Notebook: a nanobody against a restriction endonuclease from Pseudomonadota

The target is a restriction endonuclease from Pseudomonadota, an enzyme of the kind that cuts DNA; the chain used here may be only one domain of it. The binder is a nanobody, a single antibody domain that reaches its target mainly through three loops, CDR1, CDR2 and CDR3. Every structure and every outcome below is computed by a model, not measured at the bench, so whether any of these designs really binds is unknown. Residues are numbered sequentially along each chain, not by an antibody scheme.

Target sequence: MPKKNTNARYRTEAFERQNGRCIYCDAQMWLGGALAQRAFGEAHGIRPRAARAFKATAEHLVPRQNGGRTDRDNIAAACRLCNMRRHRRKWQLTPEQFRAHVQRRLAAGRWR

Starting binder sequence: EVQLVESGGGLVQAGGSLRLSCVASGITASLFFMAWYRQPPGNERDWVATIIGSTTNYADSVKGRFTVSRDNAKNTLYLQMNSLEPEDTATYYCWDVLRDIWGQGTLVTVSS

Predicted starting complex, target first:
Amino acid sequence: MPKKNTNARYRTEAFERQNGRCIYCDAQMWLGGALAQRAFGEAHGIRPRAARAFKATAEHLVPRQNGGRTDRDNIAAACRLCNMRRHRRKWQLTPEQFRAHVQRRLAAGRWR
Amino acid sequence: EVQLVESGGGLVQAGGSLRLSCVASGITASLFFMAWYRQPPGNERDWVATIIGSTTNYADSVKGRFTVSRDNAKNTLYLQMNSLEPEDTATYYCWDVLRDIWGQGTLVTVSS
């Protein structure tokens, strides 16, 4: 159906446009099923469970709770960890603000 | 429908080289997220190499000897195999990870 496929389609388009890298932490991401998860883990020397944090997700730049729609212009690719942590926050950060936050935490060794 | 066809396998003496090709047909794919696997006789499939966008990764056993490349104009993924060893004897498979499609494989036999 168009709406569910649209979300995944825009995520995959963003994934390719972003050269497979998260818009927030710049980490290499992956897509697909269990075999892709294992392949990513092998390529990066991590266990498949640990690879889950690097799966690409559809990142709503304007969150749905703030009126964001599933439009190509509003969907980027972010790793599962960054997506989860951005949307777990009580106060909304813009994508740019959240990226700055993530990069600061990464530089301090405190993001992953 | 997308099909992957490997070719370039054959019999080669240890120390030799082969280039495997994986041609994608049926779509105008970018071959964005692709992998090479191999299955030695009587064993499970082992990861060989992955390419995501412009980033490549290799199994330790082939690093420095094997190189993955892509020619999008020809819809072809390549595996250049140099300094071949008898332990490289296997059926080699290409995998389109995003579409979860495998080729039928091409046999490489390395004699001592």

In the starting design, CDR1 lies against one target helix and the loop after it: the binder's Phe32 rests on the target's Phe15, Glu16, Asn19 and Gly20, while its neighbour Phe33 covers the target's Trp30. In CDR2, Ile52 sits on the target's Gln28, Ser54 hydrogen-bonds to Asn19 through both backbone and side chain, Thr55 hydrogen-bonds to Arg21, and Asn57 touches Ala43. Trp47, from the framework, lies on the target's Glu42 and Ala43. CDR3 supplies Trp95 against Leu35 and Ala36, Val97 against Ala36, and Leu98 against Leu31. The surface is thus mixed, with greasy patches beside charged and polar groups. Each round tests one or two swaps on the best design so far, called the template.

Round 1. The swaps are glutamine in place of Ser30 and glycine in place of Phe33, both in CDR1. Predicted binding is far weaker, and the template stays as it is. In the template, Ser30 only grazes the target's Glu16, while Phe33 covers Trp30. The model finds no reliable placement for the variant, so there are no new contacts to read. Glycine has no side chain to replace the aromatic ring, which may be the reason, but this pair alone cannot say which swap matters.

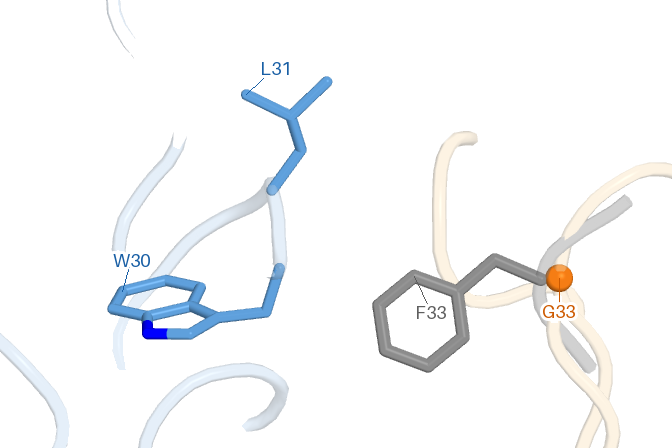
Glycine in place of Phe33, laid onto the earlier pose, near the target's Trp30 and Leu31; the old side chain is gray, the new one orange and the target's residues blue. Here and below, any dashes link polar atoms that lie close in one sampled model; the discussion ignores those that don't recur across predictions.

Round 2. Glutamine in place of Ser30 is now tried by itself. Predicted affinity is about the same, and the template is kept. Like serine, glutamine makes only slight contact with the target's Glu16. Elsewhere, the binder's Phe33 and Ile52 both come to rest on the target's Phe15, without a visible benefit in the prediction. Since this swap is harmless alone, the large loss in round 1 points to the glycine at position 33.

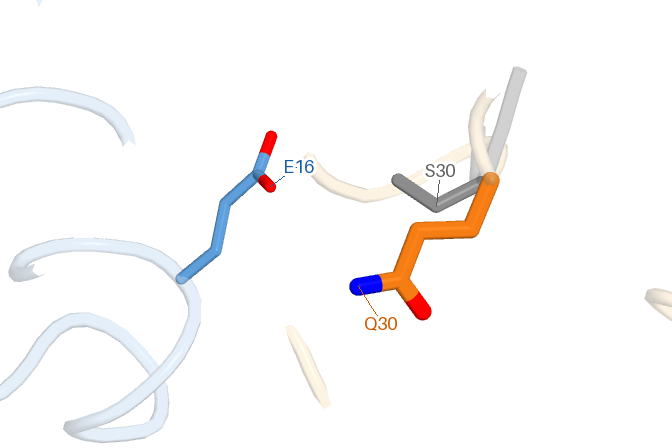
Glutamine in place of Ser30, beside the target's Glu16.

Round 3. Tyrosine in place of Ile52, in CDR2, is the swap. It leaves predicted binding essentially unchanged, and the template stands. Ile52 lies on the target's Gln28; Tyr52 instead lies on Ala43 and His44 and hydrogen-bonds to His44. The binder also sits differently on the target, so this is an exchange of one set of contacts for another. The new ones appear to do no more than make up for the old.

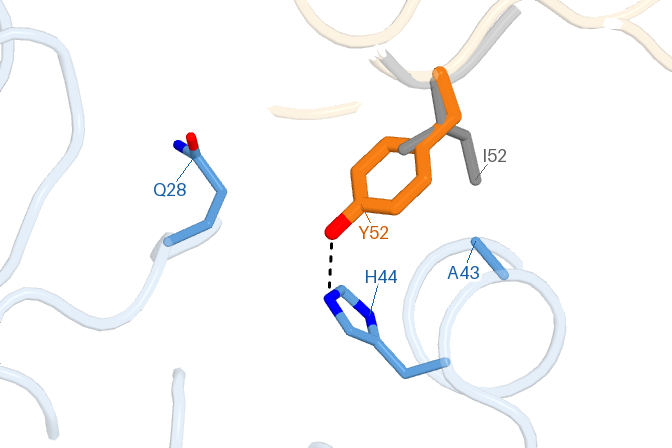
Tyrosine in place of Ile52, with the old binder laid onto the new pose, near the target's Gln28, Ala43 and His44.

Round 4. Threonine replaces Asn57, toward the end of CDR2. Predicted affinity holds level, so the template is unchanged. Asn57 rests on the target's Ala43, and Thr57 makes only light contact with Ala43 and His44. Both side chains are small and uncharged, which may be why the exchange matters so little.

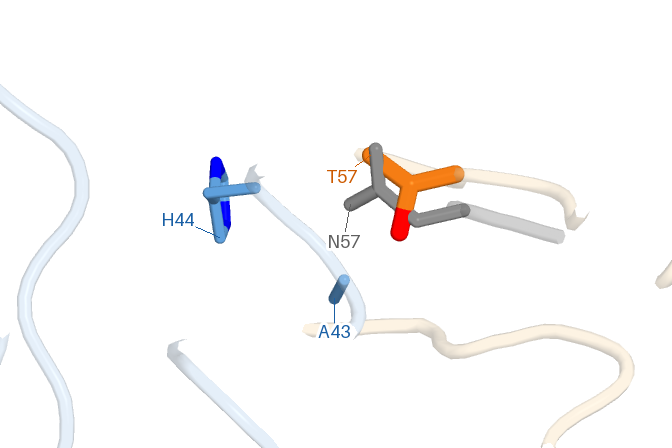
Threonine in place of Asn57, near the target's Ala43 and His44.

Round 5. Alanine in place of Ile52 returns to the middle of CDR2. Predicted binding is weaker, and the template is kept. Ile52 covers the target's Gln28, whereas Ala52 holds no steady contact with the target. The pose shifts as well: Thr55 loses its hydrogen bond to Arg21 and Val97 leaves Ala36, while Leu98 gains contact with Phe15. Alanine is probably too small to fill the space that isoleucine occupies.

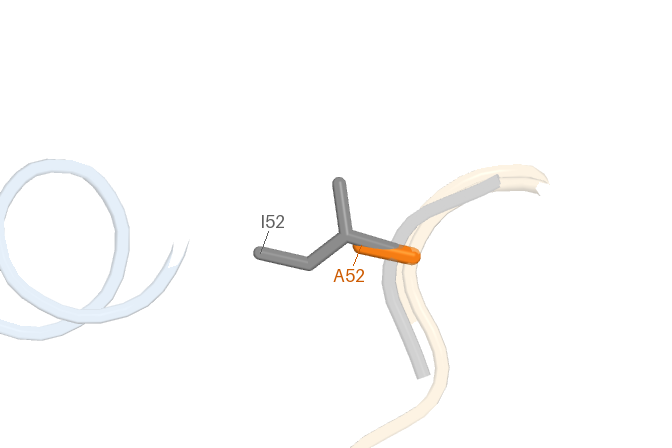
Alanine in place of Ile52, with the old binder laid onto the new pose; no target residue is close enough to be drawn.

Round 6. Tryptophan in place of Phe32 enlarges an aromatic side chain in CDR1. The result is far lower predicted affinity, and the template does not change. Phe32 rests among the target's Phe15, Glu16, Asn19 and Gly20. With tryptophan, the model cannot settle on a dependable pose. The likeliest reading is that the bulkier ring system does not fit where phenylalanine does.

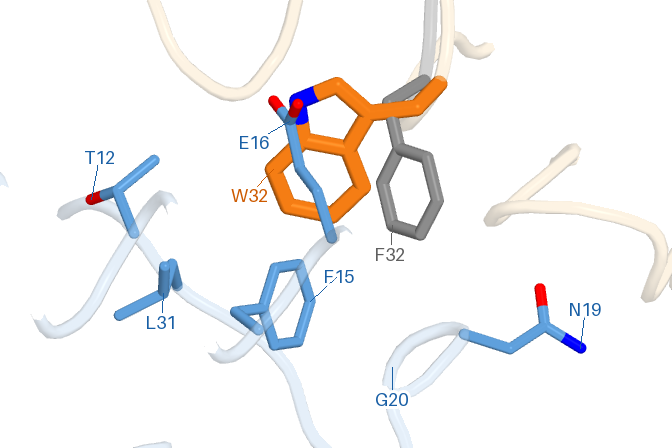
Tryptophan in place of Phe32, laid onto the earlier pose, near the target's Thr12, Phe15, Glu16, Asn19, Gly20 and Leu31.

Round 7. Glutamate in place of Thr55 puts a negative charge in CDR2. Predicted binding is stronger, and this design becomes the template. Thr55 hydrogen-bonds to the target's Arg21. Glu55 forms a salt bridge with that arginine, lies against Gln28 and hydrogen-bonds to His44. The pairing of opposite charges with Arg21 probably accounts for much of the gain.

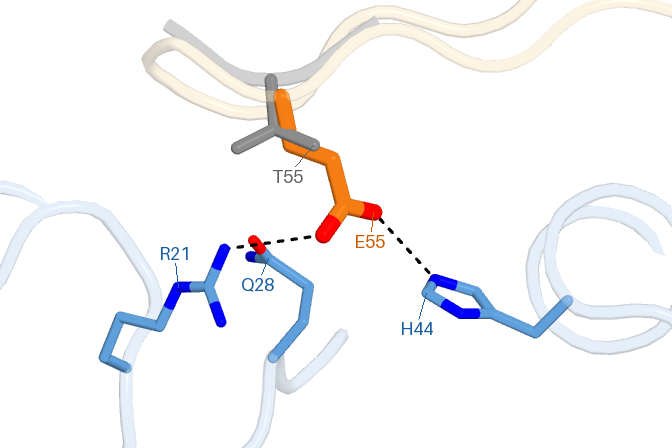
Glutamate in place of Thr55, near the target's Arg21, Gln28 and His44.

Round 8. On the template with Glu55, glycine replaces Asn57 and aspartate replaces Leu98. Predicted affinity is far lower, and the template remains. Before the swaps, Asn57 touches the target's Ala43 and Leu98 lies on Leu31; afterwards the model offers no pose worth trusting. Glycine removes a side chain, and aspartate puts a short, charged one where a greasy one had been. Either could be harmful, and the pair does not tell them apart.

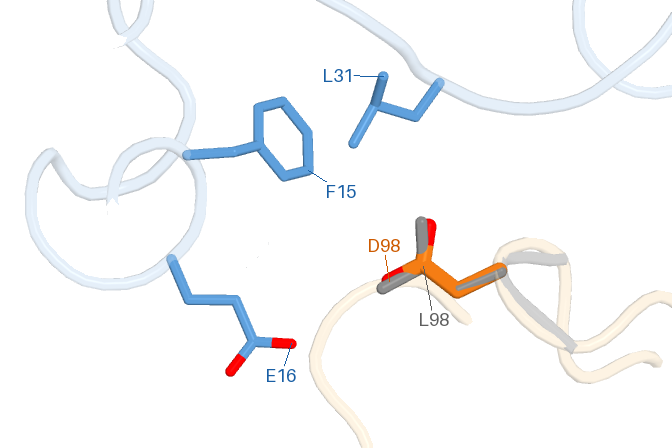
Aspartate in place of Leu98, laid onto the earlier pose, near the target's Phe15, Glu16 and Leu31.

Round 9. Histidine in place of Ile52 is the swap. Predicted binding is far weaker, and the template is retained. Ile52 here lies against the target's Gln28 and Phe40, and the histidine variant has no trustworthy pose to compare. Histidine is more polar than isoleucine, which may suit the greasy side of this spot poorly. Tyrosine was tolerated here in round 3, but with a different pose, so the ring alone is unlikely to be the problem.

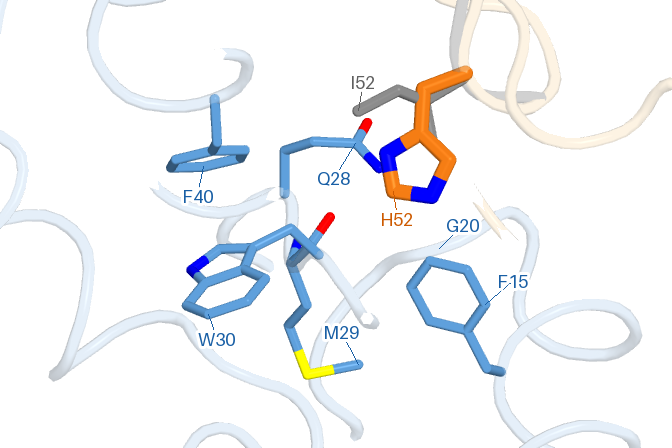
Histidine in place of Ile52, laid onto the earlier pose, near the target's Phe15, Gly20, Gln28, Met29, Trp30 and Phe40.

Round 10. Two CDR2 swaps come together: valine in place of Ile52 and tyrosine in place of Asn57. Predicted affinity is higher, and the pair is carried forward into the template. Ile52 touches the target's Gln28 and Phe40; Val52 touches Phe15 and Gln28. Asn57 reaches only Ala43, while Tyr57 covers both Ala43 and His44. Around them, Tyr37 gains Leu35, Trp47 gains Ala39, and the backbone of Asp60 hydrogen-bonds to Glu42, but Ser54 loses its hydrogen bonds to Asn19 and Glu55 leaves Gln28. Tyrosine's larger surface may help, though the credit cannot be divided between the swaps.

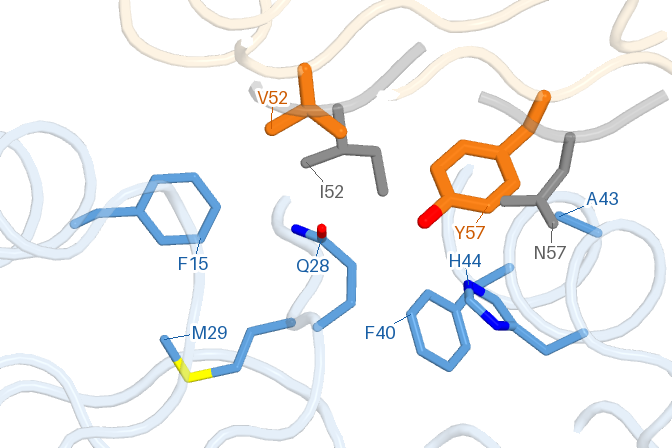
Valine in place of Ile52 and tyrosine in place of Asn57, near the target's Phe15, Gln28, Met29, Phe40, Ala43 and His44.

Round 11. Leucine replaces Phe32 in CDR1 and proline replaces Trp95 in CDR3. This design has far weaker predicted binding, so the template stays. Leu32 keeps the contacts of Phe32 with the target's Phe15, Glu16 and Asn19. Trp95 rests on Gly32 and Ala36, while Pro95 touches only Leu35, and the pose shifts. Losing the broad tryptophan is the more likely cause, because position 32 keeps its neighbours, but neither swap is tested alone.

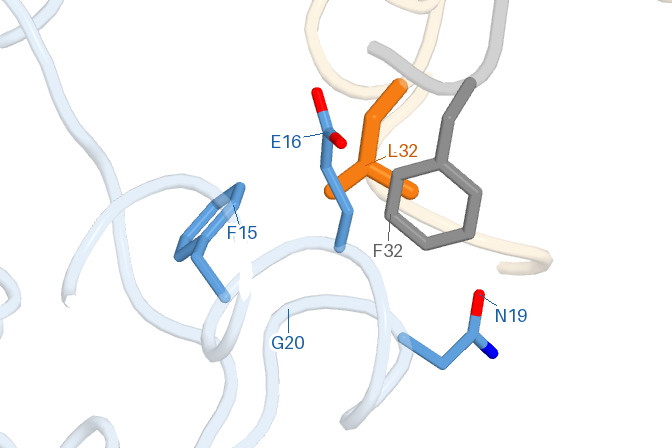
Leucine in place of Phe32, near the target's Phe15, Glu16, Asn19 and Gly20.

Round 12. Aspartate in place of Tyr57 is tried on the template. Predicted affinity drops far below the template's, which is kept. Tyr57 lies across the target's Ala43 and His44, and the aspartate variant yields no pose the model can stand behind. A small charged side chain cannot replace the tyrosine's broad ring, which is a plausible reason for the loss.

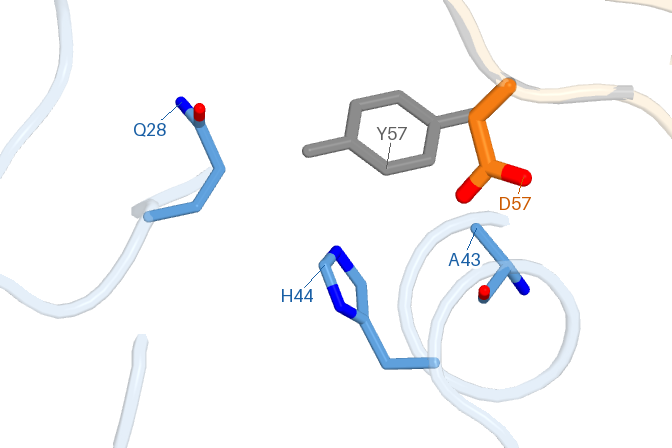
Aspartate in place of Tyr57, laid onto the earlier pose, near the target's Gln28, Ala43 and His44.

Round 13. Threonine replaces both Glu55 in CDR2 and Val97 in CDR3. Predicted binding is weaker, and the template is not replaced. In these two models, glutamate and threonine at position 55 alike make only light contact with the target's Arg21 and Gln28. Val97 lies on Leu31, while Thr97 merely grazes Leu31 and Ala36. Tyr57 gains a hydrogen bond to Gln28, but Asp60 loses its backbone hydrogen bond to Glu42. Removing the negative charge near Arg21 may contribute; the contacts do not settle how much belongs to each swap.

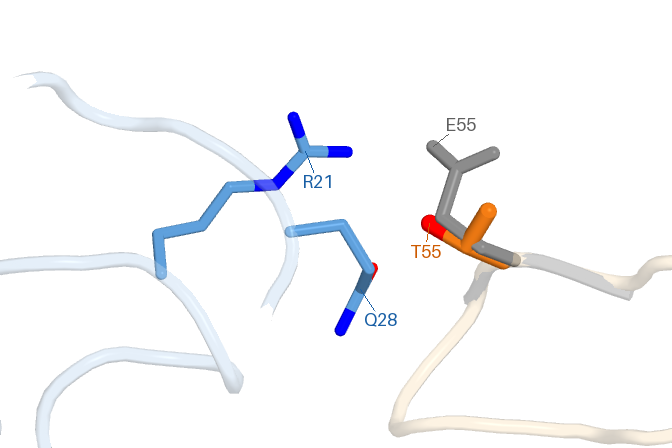
Threonine in place of Glu55, near the target's Arg21 and Gln28.

Round 14. Tyrosine in place of Phe33 keeps the aromatic ring in CDR1 and adds a hydroxyl group. Predicted affinity is higher, and the template now takes Tyr33. Phe33 lies on the target's Phe15 and Trp30. Tyr33 keeps both, adds Leu31, and its side chain hydrogen-bonds to the backbone of Leu31. Ser54 regains its hydrogen bonds to Asn19 and Tyr57 gains one to Gln28, while Val97 leaves Leu31 and Leu98 leaves Phe15. A ring that also offers a polar group probably suits this spot, where greasy side chains lie beside exposed backbone.

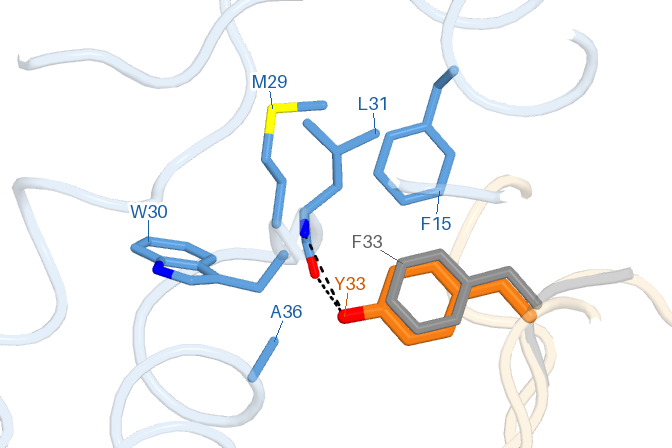
Tyrosine in place of Phe33, near the target's Phe15, Met29, Trp30, Leu31 and Ala36.

Round 15. Asparagine replaces Ser30 and leucine replaces Tyr33. Predicted binding is about the same, and the template stands. Asn30 hydrogen-bonds to the target's Glu16, which Ser30 only brushes. Leu33 keeps Phe15 but loses Trp30, Leu31 and the hydrogen bond to the backbone of Leu31; Trp95 also leaves Ala36. The new bond at position 30 may offset part of that loss, but the paired test cannot confirm it.

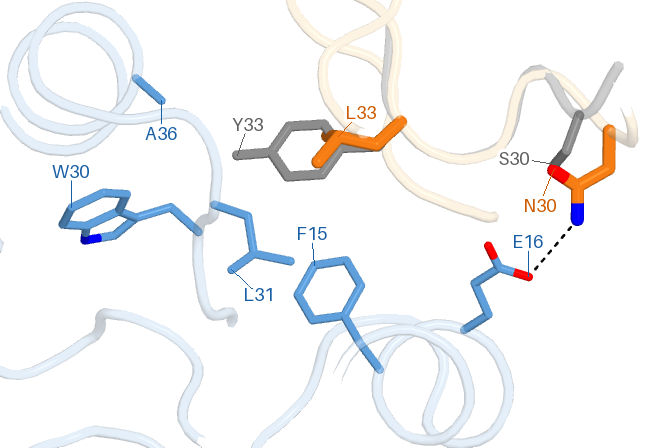
Leucine in place of Tyr33 and asparagine in place of Ser30, near the target's Phe15, Glu16, Trp30, Leu31 and Ala36.

Round 16. Histidine replaces Ser30 and glutamate replaces Leu98. There is no real change in predicted affinity, and the template is kept. His30 hydrogen-bonds to the target's Glu16. Glu98 still lies on Thr12 and Glu16 but loses Leu31, and its negative charge sits close to that of Glu16. Trp95 loses Gly32 as well. The favourable contact at position 30 may balance the unfavourable charge at position 98, though only the combined result is known.

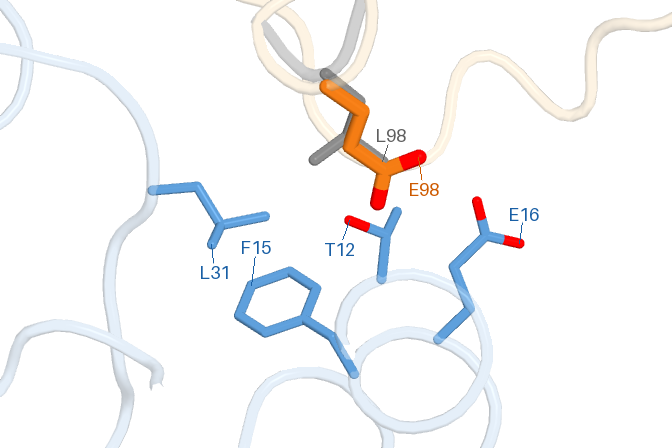
Glutamate in place of Leu98, near the target's Thr12, Phe15, Glu16 and Leu31.

Round 17. Arginine in place of Tyr33 brings a long, positively charged side chain to CDR1. Predicted binding is far weaker, and the template remains. Tyr33 lies on the target's Phe15, Trp30 and Leu31 and hydrogen-bonds to the backbone of Leu31; with arginine, no pose emerges with any confidence. A charge placed among these greasy residues is a likely cause.

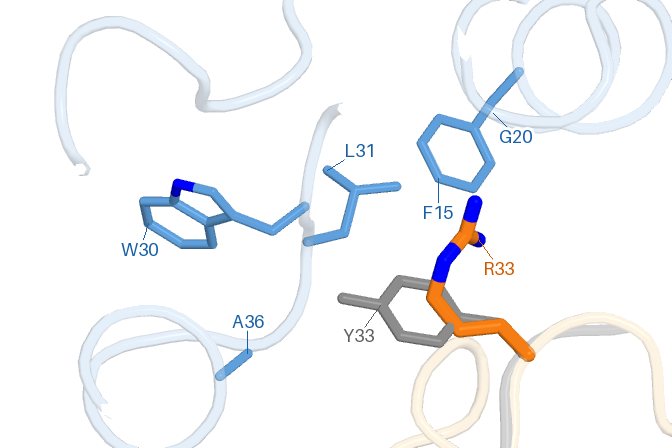
Arginine in place of Tyr33, laid onto the earlier pose, near the target's Phe15, Gly20, Trp30, Leu31 and Ala36.

Round 18. Isoleucine replaces Phe32 and valine replaces Ala59. Predicted affinity stays level with the template's, which is not replaced. Ile32 keeps the target's Glu16 but loses Phe15 and Asn19, and position 59 only skims Glu42 before and after. Ser54 and Tyr57 lose their hydrogen bonds to Asn19 and Gln28, while Ser30 gains a hydrogen bond to Glu16 and Arg99 a salt bridge with it. These gains may offset the losses.

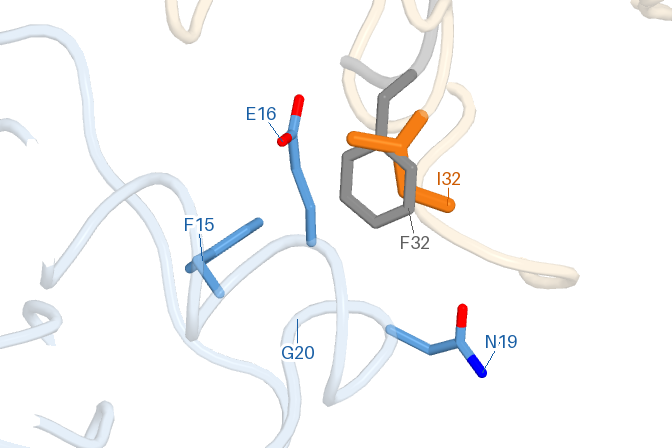
Isoleucine in place of Phe32, near the target's Phe15, Glu16, Asn19 and Gly20.

The best design overall is the template from round 14, with Tyr33, Val52, Glu55 and Tyr57. Its predicted binding is far stronger than the starting design's, and its interface is modelled with confidence.

Final binder sequence: EVQLVESGGGLVQAGGSLRLSCVASGITASLFYMAWYRQPPGNERDWVATIVGSETYYADSVKGRFTVSRDNAKNTLYLQMNSLEPEDTATYYCWDVLRDIWGQGTLVTVSS

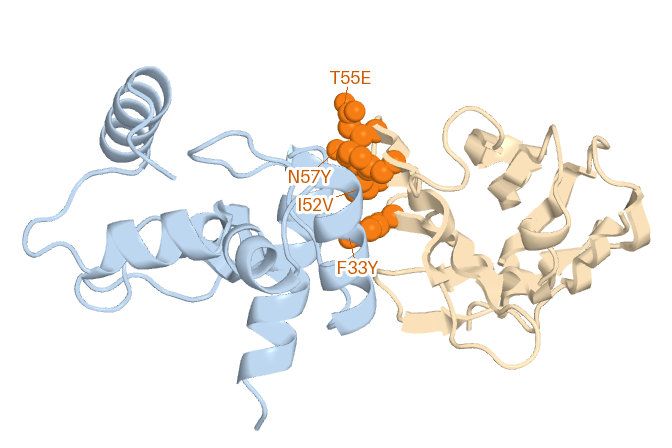
The whole final complex, with the target pale blue, the binder pale orange, and the side chains that differ from the start shown as orange spheres.

What this target wants from a binder, as far as the predictions go, is a greasy, largely aromatic surface with a negative charge at one edge. At position 33, they favor tyrosine over phenylalanine against the target's Phe15, Trp30 and Leu31. Leucine holds level when paired with asparagine at position 30, but arginine is strongly disfavored, and so, very probably, is glycine. At position 32, phenylalanine suits the patch around Phe15 and Glu16. Isoleucine is tolerated in a pair, while tryptophan appears too large.

In CDR2, the predictions favor glutamate at position 55, where it can pair with the target's Arg21. Position 57 favors tyrosine over Ala43 and His44, though its gain arrived together with valine at position 52; aspartate there is best avoided. Position 52 favors a medium-sized greasy side chain: alanine is too little, histidine fares badly, and tyrosine is neutral only with a changed pose.

In CDR3, Trp95 looks worth keeping against Gly32, Leu35 and Ala36, although its replacement by proline was tested only in a pair. Leu98 suits the space by Thr12, Glu16 and Leu31; aspartate there was part of a failed pair, while glutamate was tolerated in another. Position 30 is permissive and can take a polar side chain facing Glu16, but no swap there has raised predicted affinity.